The target is a stress responsive A/B barrel domain from Gammaproteobacteria: MMKHIVLLQFKESLTAQEIKEAFILLEGLGKTIPQIKSFKCGKYDSNEGMNHGFEYGFEIEFDNAEDRDIYLFHPDHVAVAGKVIPLLKNGTDSLMAFDYDPTKGL

The starting binder is a 113-residue nanobody: DVQLQASGGGSVQAGGSLRLSCVASQNVFNKYFSGWYRQVPGSQRERVALIRGKNTDYAGSVEGRFTISRDNAKNSIYLQMNNLKPEDSAVYYCRALYYGDYWGQGTQVTVSS

Predicted starting complex, target first:
Amino acid sequence: MMKHIVLLQFKESLTAQEIKEAFILLEGLGKTIPQIKSFKCGKYDSNEGMNHGFEYGFEIEFDNAEDRDIYLFHPDHVAVAGKVIPLLKNGTDSLMAFDYDPTKGL
Amino acid sequence: DVQLQASGGGSVQAGGSLRLSCVASQNVFNKYFSGWYRQVPGSQRERVALIRGKNTDYAGSVEGRFTISRDNAKNSIYLQMNNLKPEDSAVYYCRALYYGDYWGQGTQVTVSS
């Protein structure tokens, strides 16, 4: 199993609707990339305030690391990345990715 | 404010080779996806080669003939094109994703049969 967690910080000028449309594009990848086993997304929801400006995120589940790599280089993913990254406050500096296998532990 | 400058295009006989270069005004080729696309008149730009970190990806029509590379010290990416075919004739564009989606102005490749 491979979890792919992505946190995003959008430009302050984006509306809630524009952010939703970006996530519709991301979720739509599951229609064309069979390696995507699960897609979930949401807005930061905690009074702790430890999110460092990253107000949104999504999580993708893959069967293994090879399938995650197929997703990363998939033409549809690269096309969606080309639309989403310009909406971020500081491009890829406003994107935090964290990938791990929760069945392996430490 | 990132500028990409593509060069190295030209005319060549089928079976020949060319090397394309793309120089960026800033260090942008080691951040995310970078690569080369091509376009013939009346068609959409199509992916030719991508590089991200140590991984590369090629369109099936060029695999084994083209090689993408990156020199971070020179803020540059390259496309070595071998065994060129007339169907490789196109305008070739370099691209980088970082703060935005940056494109070079293009360089023409013409392959004569």

The site is mostly helical. One end offers the target's hydrophobic L72, F73 and V78, the middle has small A81 and G82 beside I85, and the far end is a polar stretch from N90 to D93. The nanobody meets it with all three CDR loops. Numbering is sequential along each chain, and every residue named from 69 to 95 is the target's.

The structures and binding outcomes here are all predictions, with no measured affinities behind them. Each mutant is compared with the baseline, the best design up to that point.

## Positions 31 and 50

What does K31→Q + L50→Y do? The pair is computed to be unfavorable. In the baseline, K31 in CDR1 grazes target T92 and L50 in CDR2 rests on V78. The mutant has no reliable pose. Tyrosine may be too bulky beside V78, but the two mutations cannot be separated.

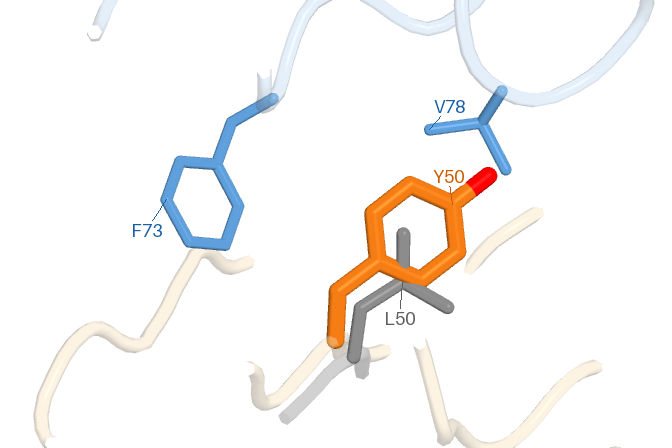
L50→Y beside target F73 and V78, with the old side chain in gray, the new one in orange and target residues in blue. In every panel, a dashed line is a polar contact in that particular model; a bond that most other predictions lack is treated as absent in the text.

## Positions 33 and 52

How does F33→L + R52→K fare? It is computed to be neutral, so the baseline stays. Leucine at CDR1 position 33 keeps target F73 and V78 but loses L72, while lysine in CDR2 lies against F73 as arginine did. Both swaps preserve the side chain's general character.

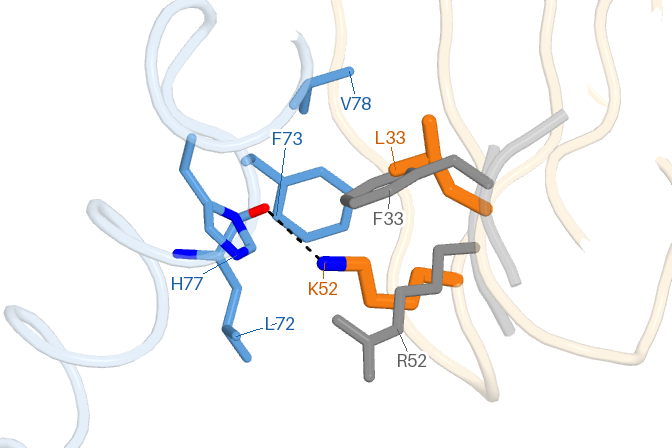
F33→L + R52→K with target L72, F73, H77 and V78.

## Tyrosine at 97

What about L97→Y in CDR3? This mutation is computed to be unfavorable. L97 sits against target G82, and with tyrosine the binder can no longer be placed confidently. Glycine lets a partner come close to the helix backbone, which may leave too little room for a ring.

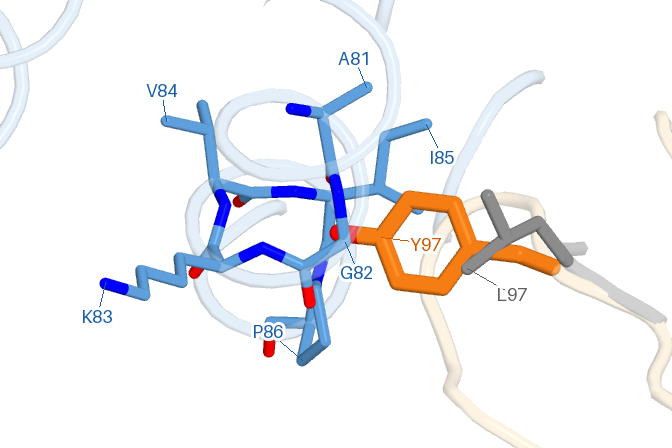
L97→Y laid onto the earlier design's pose, with target A81 through P86.

## Positions 32 and 33

What happens with Y32→S + F33→V? The computed effect is unfavorable. Y32 covers target A81, I85 and T92, while F33 covers L72, F73 and V78. Shrinking both CDR1 rings leaves no trustworthy pose, probably because so much hydrophobic contact goes at once.

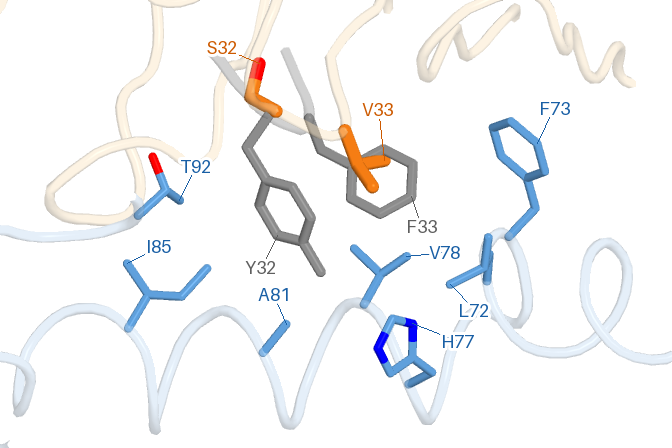
Y32→S + F33→V with target L72, F73, H77, V78, A81, I85 and T92.

## Lysine at 33

And F33→K on its own? Lysine is computed to be unfavorable, and the pose is uncertain. The ring it replaces lies among target L72, F73 and V78, none of which can pair with a charge. Burying an amino group there would likely be costly.

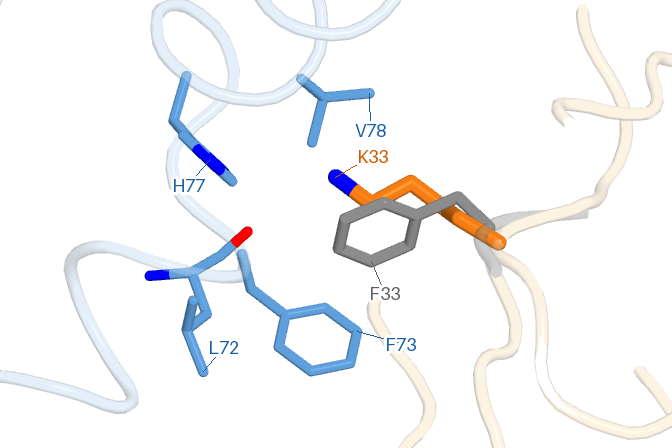
F33→K laid onto the earlier design's pose, with target L72, F73, H77 and V78.

## Histidine at 52

What does R52→H bring? It is computed to be strongly favorable and becomes the baseline. Histidine touches target F73, as arginine did, and the binder's F33 now also reaches H77. A compact, mostly uncharged ring may suit F73 better than a flexible cation, though the contacts change little for so large a gain.

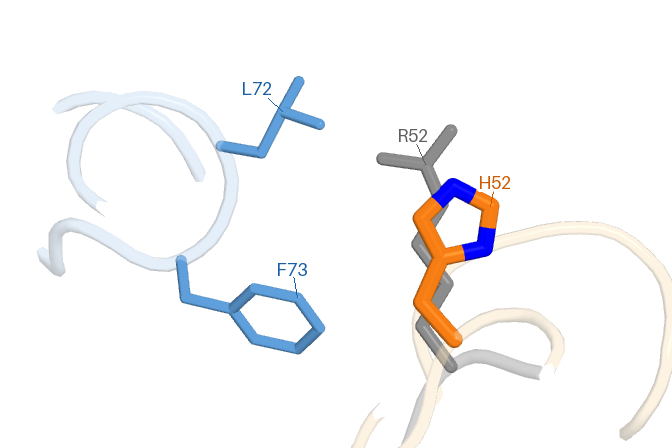
R52→H with target L72 and F73.

## Methionine at 57

How does D57→M in CDR2 compare? The computed result is about even, and D57 stays. Both side chains lie against target F73, so extra hydrophobicity seems to buy nothing. Elsewhere, the binder's K31 gains a backbone hydrogen bond to T92 and its R47 meets P75, while F33 loses H77.

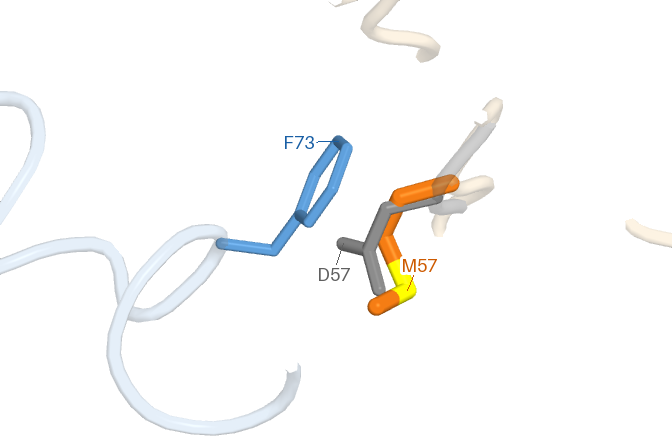
D57→M beside target F73.

## Tyrosine at 55

What comes of N55→Y in CDR2? It is computed to be strongly unfavorable. N55 rests on target F73, but the mutant docks differently, with Y55 over I85 and P86. Placing a ring near an aromatic target residue does not guarantee that they stack.

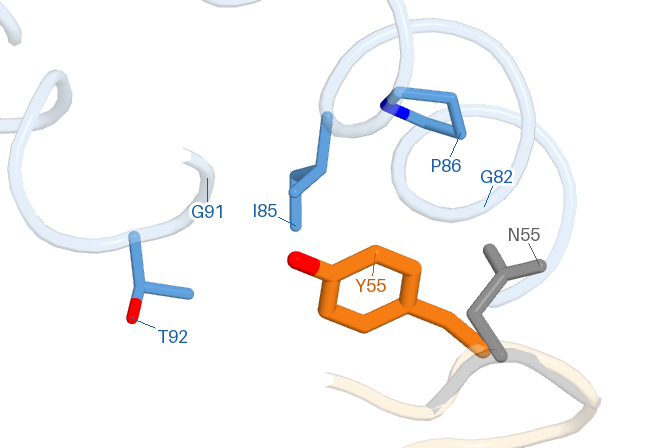
N55→Y with the old binder laid onto the new pose, showing target G82, I85, P86, G91 and T92.

## Positions 98 and 99

What does Y98→D + Y99→D do to CDR3? The pair is computed to be neutral and is not kept. Y98 had a backbone-to-backbone hydrogen bond with target T92 and both packed against and hydrogen-bonded to D93, while Y99 lay on N90. The aspartates only skim I85, P86, G91 and T92, and L97 picks up A81. The contacts do not explain why these losses cost so little.

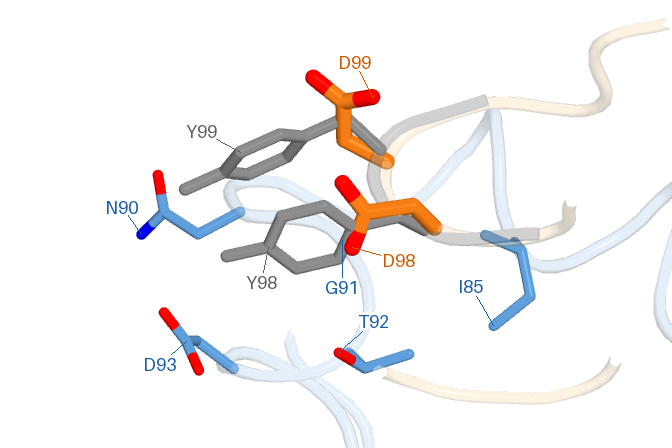
Y98→D + Y99→D with target I85 and N90 through D93.

## Asparagine at 97

How does L97→N turn out? It makes no real computed difference, so leucine stays. L97 only brushes target G82 in this baseline, and asparagine brushes G82 and I85. K31 gains its backbone bond to T92, while F33 loses V78. Size may matter more than polarity at 97.

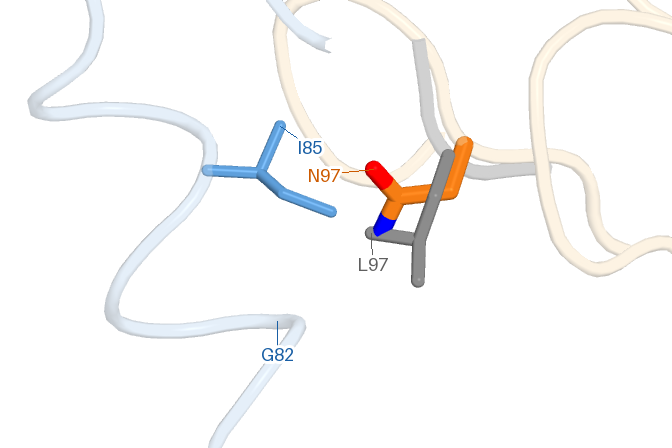
L97→N with target G82 and I85.

## Tryptophan at 33

What follows from F33→W? Tryptophan is computed to be highly unfavorable. Phenylalanine fits among target L72, F73, H77 and V78, whereas the mutant finds no dependable pose. Since leucine was tolerated in an earlier pair, the likely problem is the bulk of the double ring.

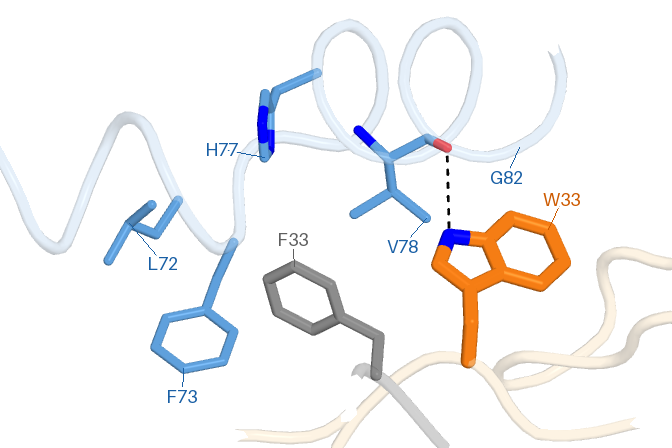
F33→W with target L72, F73, H77, V78 and G82.

## Valine at 97

Where does L97→V land? It is computed to be level with the baseline, which stands. Valine trades a faint touch on target G82 for packing on I85, and K31 again bonds to T92. This fits a position that accepts modest side chains without rewarding any in particular.

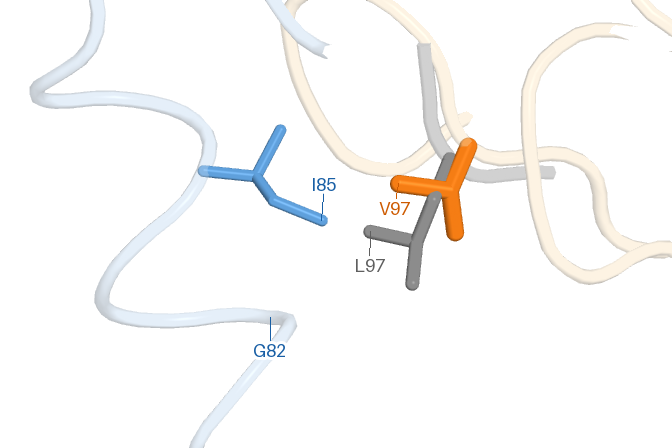
L97→V with target G82 and I85.

## Positions 32 and 98

What about Y32→F + Y98→N? Together they are computed to be unfavorable. F32 keeps target A81, I85 and T92. N98 keeps the backbone bond to T92 and adds another hydrogen bond there, but lets go of D93.

Around them, K31 forms a salt bridge with D93 and L97 reaches A81, while F33 loses L72 and Y99 loses N90. Either mutation could be responsible, and the earlier aspartate pair gave up D93 with no clear penalty.

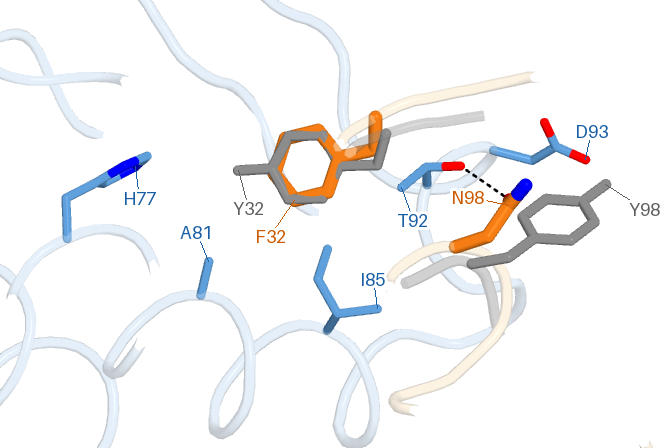
Y32→F + Y98→N with target H77, A81, I85, T92 and D93.

## Serine at 57

What does D57→S change? The computed effect is neutral, and the baseline holds. Serine touches target F73 just as aspartate and methionine do, suggesting that neither charge nor length matters much here.

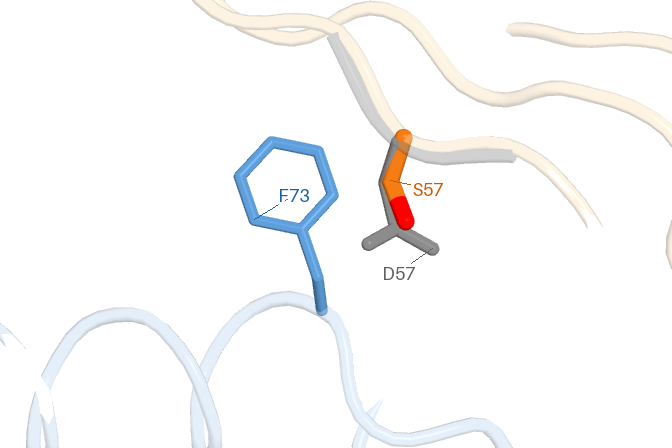
D57→S beside target F73.

## Lysine at 99

How does Y99→K fare? Lysine is computed to be favorable and joins H52 in the baseline. It keeps tyrosine's contact with target N90 and adds G91. K31 also makes its backbone bond to T92, though that bond appeared in neutral mutants too. A flexible, positive side chain may suit this polar loop near acidic D93, but it forms no salt bridge in this model.

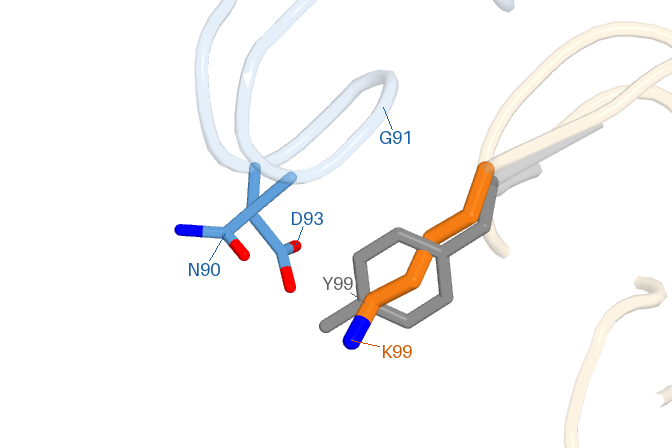
Y99→K with target N90, G91 and D93.

## Positions 55 and 100

What do N55→K + G100→D give? The combination is computed to be favorable, and both are carried forward. K55 keeps asparagine's contact with target F73 and extends to D69, forming a salt bridge. In CDR3, D100 only grazes P86, as glycine did. F33 loses H77 and K99 loses N90. The salt bridge is a plausible source of the gain, but neither mutation is tested alone.

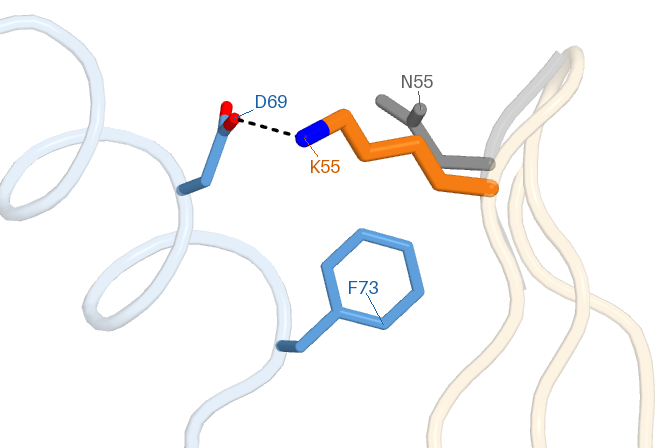
N55→K with target D69 and F73.

## Asparagine at 57

And D57→N? It leaves computed binding about where it was and is not adopted. Asparagine keeps the contact with target F73. The binder's K99 shifts from G91 to N90 and forms a salt bridge with D93, a reminder that an added ion pair need not improve a design.

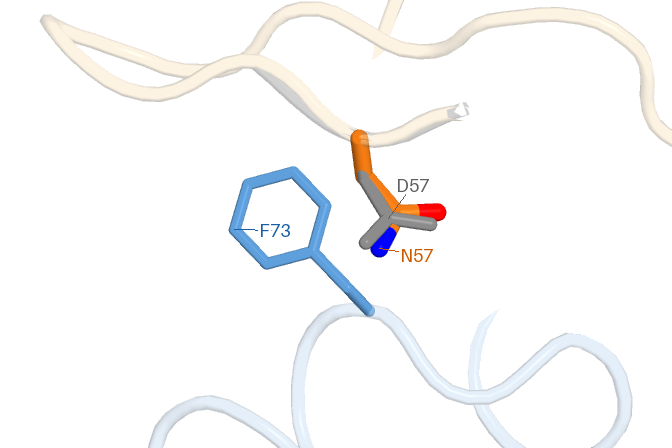
D57→N beside target F73.

## Tryptophan at 32

What does Y32→W do? The computed effect is strongly unfavorable. Tryptophan keeps target A81, I85 and T92 and adds H77, but CDR3 loosens: L97 loses G82, Y98 stops packing on D93, and K99 loses G91. The larger ring may gain its contact by crowding the neighboring loop.

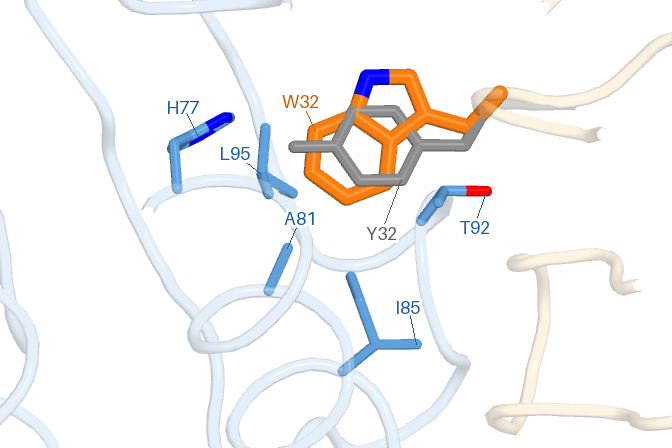
Y32→W with target H77, A81, I85, T92 and L95.

## What this target wants

The best design carries R52→H + N55→K + Y99→K + G100→D. It is computed to be far more favorable than the start, with a confidently modelled interface: DVQLQASGGGSVQAGGSLRLSCVASQNVFNKYFSGWYRQVPGSQRERVALIHGKKTDYAGSVEGRFTISRDNAKNSIYLQMNNLKPEDSAVYYCRALYKDDYWGQGTQVTVSS

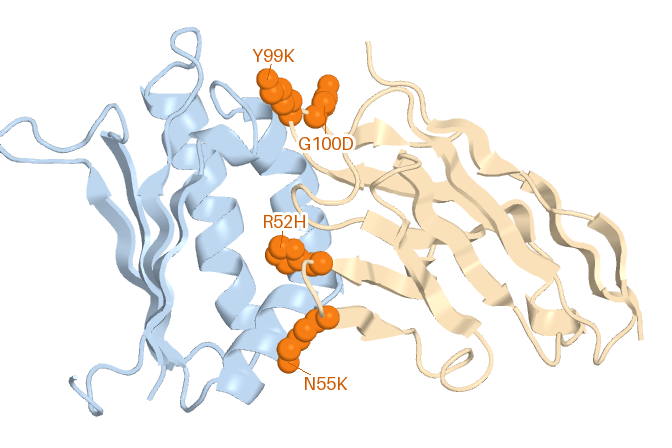
The final complex, with the target in pale blue, the binder in pale orange and side chains that differ from the start as orange spheres.

The predictions favor a hydrophobic center of medium-sized CDR1 rings, with Y32 over target A81, I85 and T92, and F33 among L72, F73 and V78. Around target F73, they favor histidine at binder position 52, the largest single gain, alongside L50. Lysine at 55 reaches target D69, although its benefit is seen only together with D100. Position 57 accepts varied side chains.

In CDR3, the predictions favor a modest side chain at 97 and lysine at 99 against the target's loop. Y98 supplies hydrogen bonds to T92 and D93, but does not appear indispensable.

The main thing to avoid is added bulk: tryptophan at 32 or 33 and tyrosine at 55 or 97 are all computed to be unfavorable. So are lysine at 33 and shrinking both CDR1 rings together. The modelled interface does best with a snug hydrophobic middle and lysines at its polar edges.